Engineer: The target is the bacterial ATP-dependent DNA helicase RuvB: MITVSIKDEYAEILSNFGNLESAIDLALKRYTIEQITTKIAGLKQKNLNYQNKYKTDYFTFCQKIQQDETFINYIETKVEKLWEIDLSDWEFSYQGIIDWTVKLQTILLV

The starting minibinder is: SRLRRRVRDLLAAARQRGDDPALNLPAHLAETRRRFEALVRQARAEGEVVTPETLRDLTRIFEAAMITAIRLHFFANPRNPDDDRRRQ

All structures here are predicted, and every judgment of binding is computed from them rather than measured.

The first mutant changes the binder's D to S at position 57 and F to K at 75. D57 salt-bridges target K81 and touches L82, while F75 rests against target G96, D99 and W100. What happens?

Analyst: Computed binding goes down sharply, so the start remains the baseline. K75 contacts target F92 and pairs with D99, but S57 loses the bridge and only grazes target L82. Either mutation could be responsible.

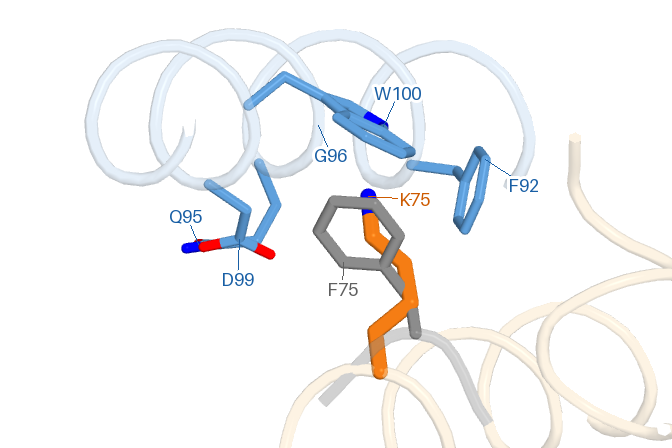
F to K at position 75, old side chain gray and new orange, with target F92, D99 and W100 in blue. These views use one predicted model apiece and draw its polar contacts as dashes; the text follows the consensus of the predictions, so the two can differ.

Engineer: Next are R to Q at position 8 and R to D at 60. R8 lies against target W83 and bridges to E84, and R60 touches target I85.

Analyst: This mutant is predicted to bind far worse, and its placement is too uncertain to assign contacts. Removing positive charge near target E84 is a plausible cause.

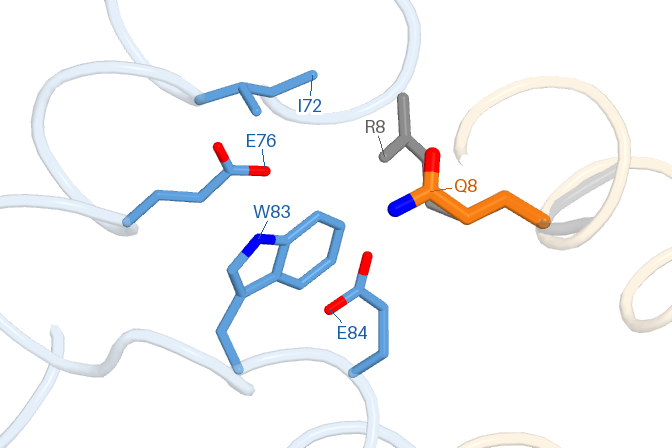
R to Q at position 8, overlaid on the baseline's pose, near target W83 and E84.

Engineer: What about L to F at position 72 with D to V at 84? L72 sits against target E91, F92 and Q95, while binder D84 is in a loop without steady contact.

Analyst: Computed binding goes up, making this the baseline. F72 keeps the same neighbours and may cover them more fully, while V84 stays unengaged. Binder R71 gains a bridge to target D89 but nears the positive K46, binder Q88 reaches target F92, and binder T68 loses a hydrogen bond. Neither mutation can be credited alone.

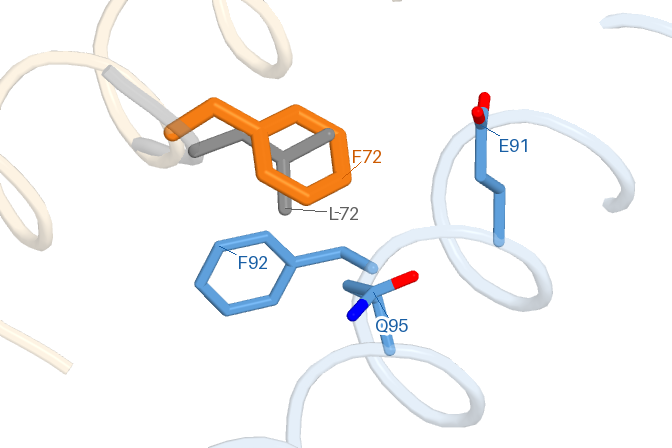
L to F at position 72, with target E91, F92 and Q95.

Engineer: Now take F to S at position 72 and F to Y at 75. F72 covers that same patch, and F75 meets target D99, W100 and K103.

Analyst: The modelled interaction gets much weaker. S72 only brushes target F92, while Y75 contacts F92 and W100. The small polar serine probably leaves surface uncovered, though tyrosine may contribute to the loss.

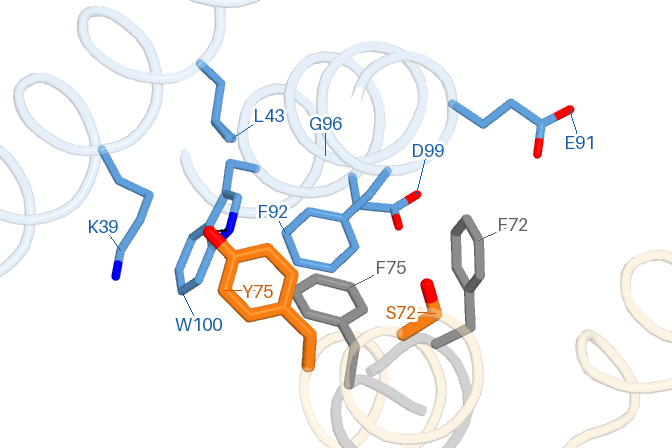
F to Y at position 75 and F to S at 72, with target E91, F92 and W100.

Engineer: How does R to N at position 8 fare alone? The arginine contacts target W83 and pairs with E84.

Analyst: It is expected to hurt badly. N8 touches and hydrogen-bonds to target E84, but the salt bridge and W83 contact disappear. Arginine's reach and charge both seem to matter.

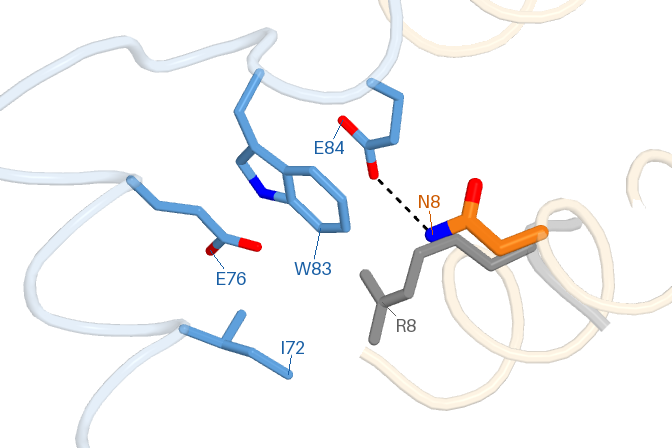
R to N at position 8, beside target W83 and E84.

Engineer: And F to M at position 75, where the ring lies against target D99, W100 and K103?

Analyst: That is predicted to bind better and joins the baseline. M75 settles against target F92 and D99, although binder Q88 leaves F92. A flexible chain may fit more easily, but the contacts offer no clear explanation.

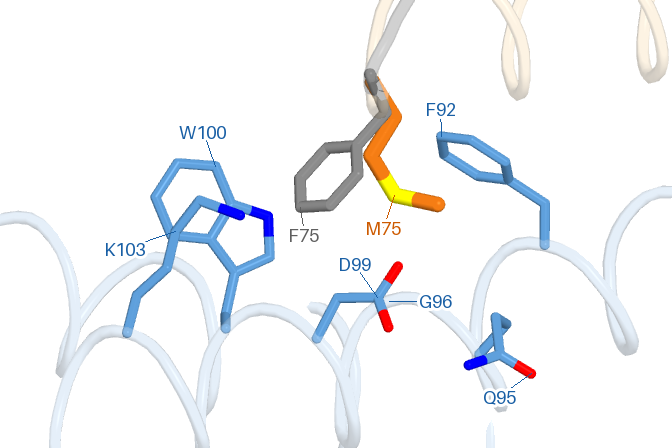
F to M at position 75, with target F92, D99, W100 and K103.

Engineer: Next is R to Y at position 71. R71 bridges to target D89, leans on F92 and sits near K46.

Analyst: Computed binding goes down steeply. Y71 keeps target F92 but loses the bridge, and binder R60, T68 and M75 lose some packing. Pairing with D89 apparently outweighs any repulsion from K46.

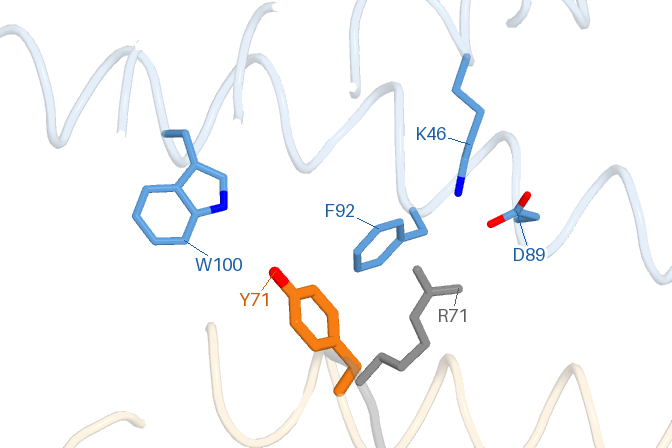
R to Y at position 71, with target K46, D89 and F92.

Engineer: What of R to N at position 15? R15 lies along target E91 and forms a salt bridge with it.

Analyst: This is expected to be a weaker binder. N15 hardly reaches target E91, which suggests that a short neutral amide cannot replace the charge pair.

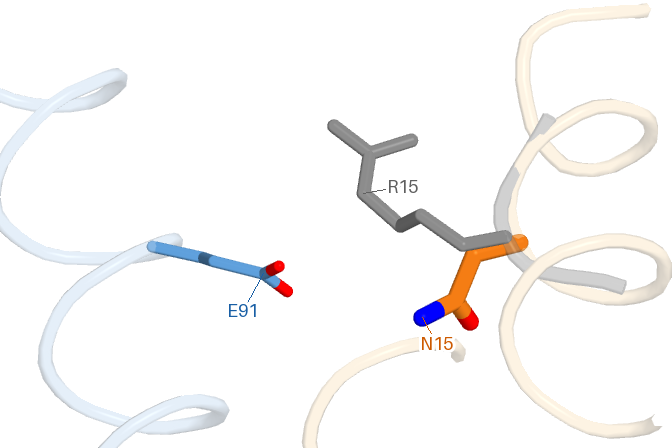
R to N at position 15, beside target E91.

Engineer: This mutant combines R to E at position 35, F to W at 72, M to L at 75 and V to D at 84. F72 touches target E91, F92 and Q95, and M75 touches target F92 and D99. The others have no lasting contact.

Analyst: The modelled interaction gets weaker. W72 keeps the same partners, L75 trades target D99 for W100, and binder R60 leaves target I85. Positions 35 and 84 remain unengaged. The cause cannot be narrowed to one mutation.

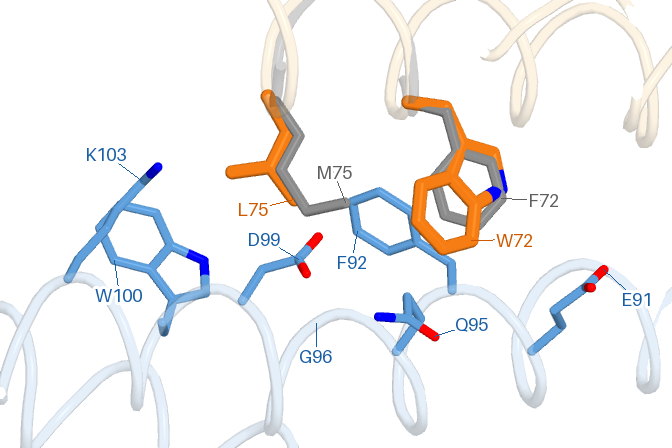
F to W at position 72 and M to L at 75, with target E91, F92, Q95 and W100.

Engineer: What does T to N at position 68 do? T68 rests on target S88.

Analyst: Computed binding is about level, so threonine stays. N68 keeps the contact and adds a hydrogen bond to the backbone of target S88, perhaps only replacing one made with water.

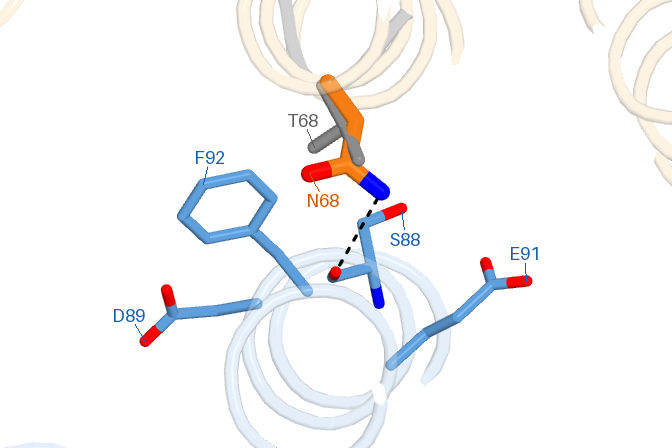
T to N at position 68, near target S88 and D89.

Engineer: Now come D to R at position 19, D to E at 57, F to N at 74 and M to F at 75. D57 bridges to target K81 and touches L82, and M75 meets target F92 and D99. D19 and F74 have no steady partners.

Analyst: Together they are expected to help, and all enter the baseline. R19 lies against target Q95 and bridges to D99. E57 keeps aspartate's contacts, N74 makes no stable ones, and F75 returns to target D99, W100 and K103. Binder Q16 now hydrogen-bonds to target E91, while binder R15 and T68 gain interactions with target S88. Replacing an acid with arginine near D99 is a plausible reason, but it is not isolated.

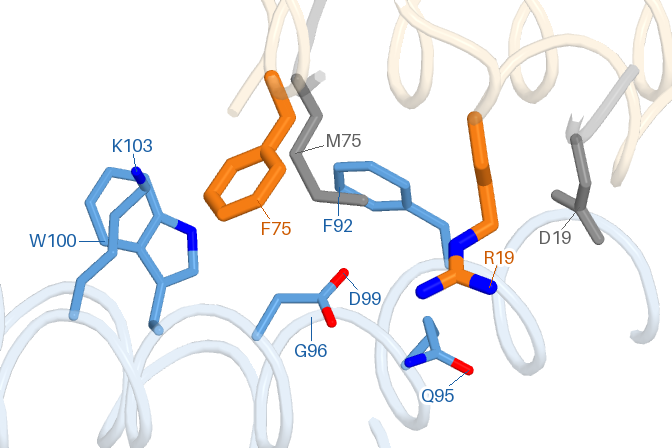
M to F at position 75 and D to R at 19, with target Q95, D99, W100 and K103.

Engineer: Consider R to H at position 4, A to F at 64, T to S at 68 and F to Q at 75. R4 bridges to target E76 and E84 and hydrogen-bonds to K81's backbone. A64 touches target I85, T68 bonds to target S88, and F75 meets target D99, W100 and K103.

Analyst: It is predicted to bind far worse, with no reliable docked arrangement. Lost salt bridges or crowding at target I85 could explain that, though the effects are inseparable.

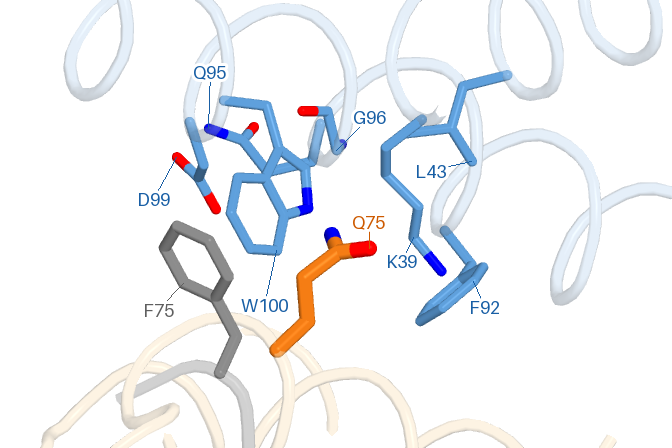
F to Q at position 75, with target F92, D99 and W100.

Engineer: And E to K at position 53? E53 forms a salt bridge with target K81.

Analyst: Predicted binding hardly changes, and the baseline stands. K53 puts a like charge near target K81, so this bridge seems dispensable, possibly because water screens the charges.

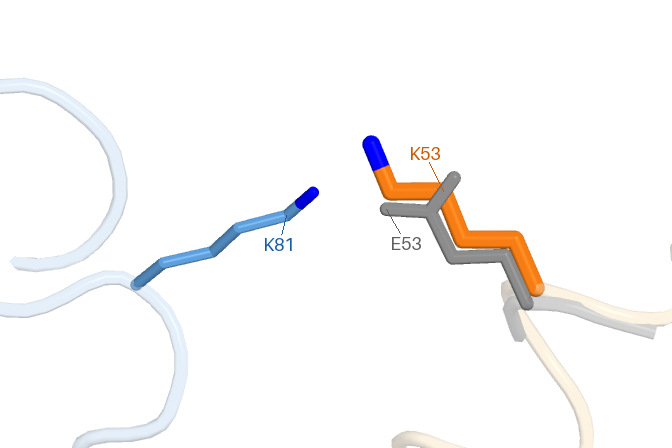
E to K at position 53, beside target K81.

Engineer: How about D to E at position 9, which just brushes target Q66?

Analyst: The modelled interaction stays about the same, so D9 remains. E9 finds no regular partner, as fits a peripheral position.

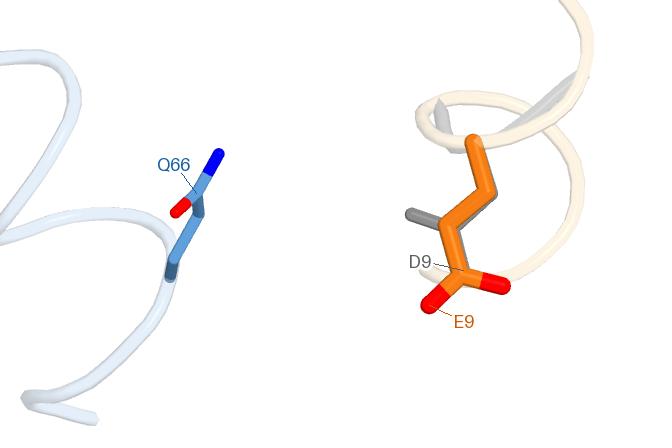
D to E at position 9, near target Q66.

Engineer: Next are R to E at position 4 and Q to Y at 88. R4 holds target E76, E84 and K81. Binder Q88 has a backbone hydrogen bond with target K39 and touches F92.

Analyst: Computed binding goes down a long way, and the complex cannot be placed with confidence. A glutamate facing two target glutamates probably repels them, although the tyrosine may also matter.

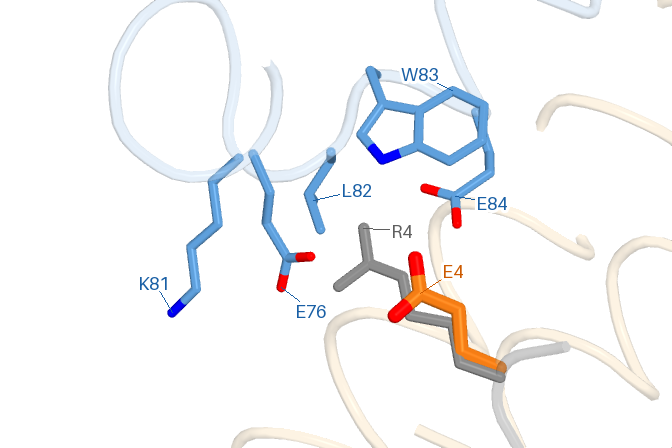
R to E at position 4, overlaid on the baseline's pose, with target E76, K81 and E84.

Engineer: Take Q to A at position 16, T to S at 68, F to L at 75 and V to D at 84. Q16 and T68 hydrogen-bond to target E91 and S88 respectively, F75 meets target D99, W100 and K103, and V84 is unengaged.

Analyst: The combination is expected to hurt. Both hydrogen bonds go, S68 only skims target S88 and F92, and L75 loses target K103. Binder R19 also loses its bridge. Several small losses may add up.

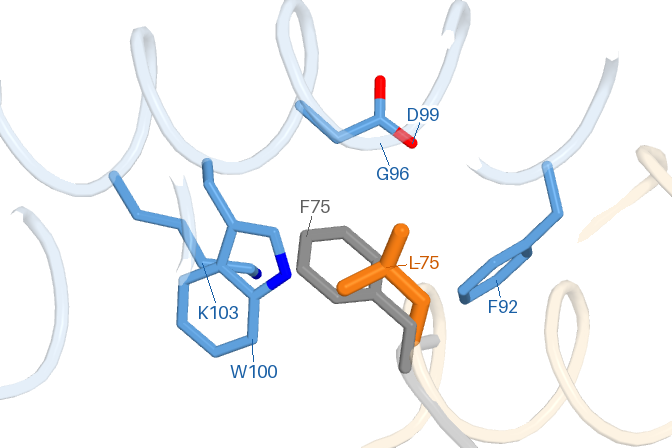
F to L at position 75, with target D99, W100 and K103.

Engineer: What about F to E at position 75 alone, replacing the ring against target D99, W100 and K103?

Analyst: It is predicted to bind about equally well, so F75 stays. E75 bridges to target K39, contacts F92 and W100, and hydrogen-bonds to W100. These interactions may compensate for the ring.

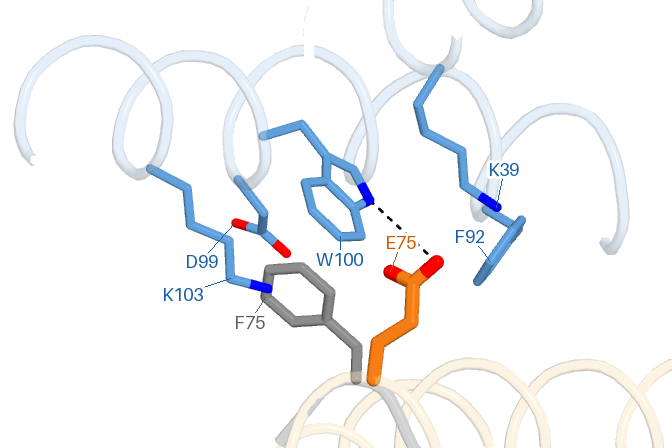
F to E at position 75, with target K39, F92 and W100.

Engineer: Here are R to A at position 4, R to K at 19, F to H at 72 and R to F at 79. R4 pairs with target E76 and E84, and R19 with target D99. F72 covers target E91, F92 and Q95, while R79 grazes target I2.

Analyst: This is expected to be a much weaker binder, and its position on the target is unresolved. Losing R4's bridges and F72's hydrophobic surface are plausible causes.

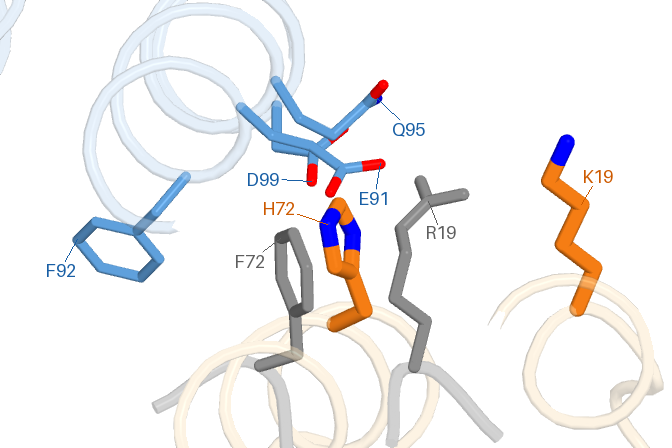
F to H at position 72 and R to K at 19, with target E91, F92, Q95 and D99.

Engineer: And A to G at position 22, E to D at 57, E to R at 63 and N to D at 80? Only E57 has steady contacts, with target K81 and L82.

Analyst: Computed binding is essentially unchanged, and the baseline holds. D57 preserves the bridge and packing while the others stay unengaged, so either acid seems adequate.

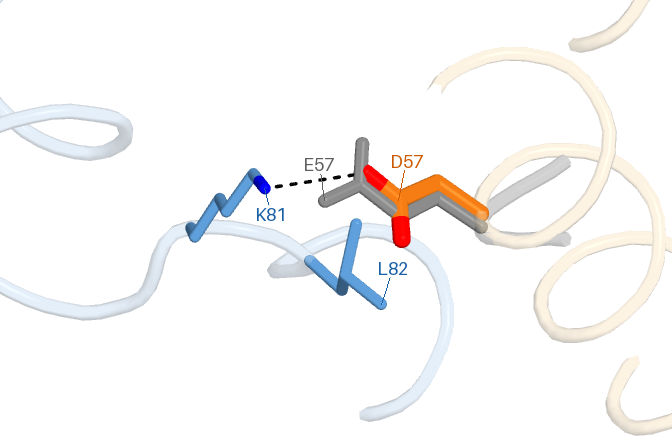
E to D at position 57, with target K81 and L82.

Engineer: Which design ranks highest overall?

Analyst: It carries D to R at position 19, D to E at 57, L to F at 72, F to N at 74 and D to V at 84, and is predicted to bind far better than the start: SRLRRRVRDLLAAARQRGRDPALNLPAHLAETRRRFEALVRQARAEGEVVTPETLRELTRIFEAAMITAIRFHNFANPRNPDDVRRRQ

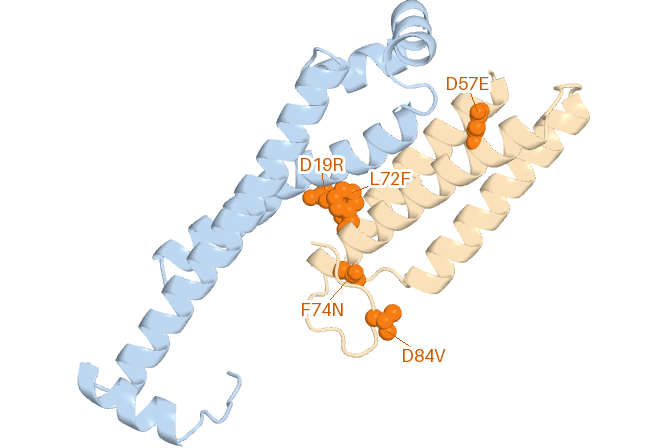
The final complex, target pale blue and binder pale orange, with side chains that differ from the start as orange spheres.

Engineer: What does this target want from a binder?

Analyst: The predictions favor long, positive side chains along the binder's first helix, facing the target's acids: R4 to E76 and E84, R8 to E84, R15 to E91, and R19 to D99. On the third helix they favor R71, paired with target D89. Single mutations support R8, R15 and R71, whereas evidence for R4 and R19 comes from combinations.

Combined mutants also point to phenylalanine at 72, against target E91, F92 and Q95. Binder R60, I61 and A64 supply packing around target E84 and I85. Position 57 accepts either acid, 68 takes threonine or asparagine, and 53 tolerates charge reversal. Position 75 is adaptable: methionine outranks phenylalanine in one background, and glutamate matches it in another.

The predictions argue against shortening, neutralizing or reversing the arginines that face acids and, less certainly, against small or polar residues at 72 and bulk at 64.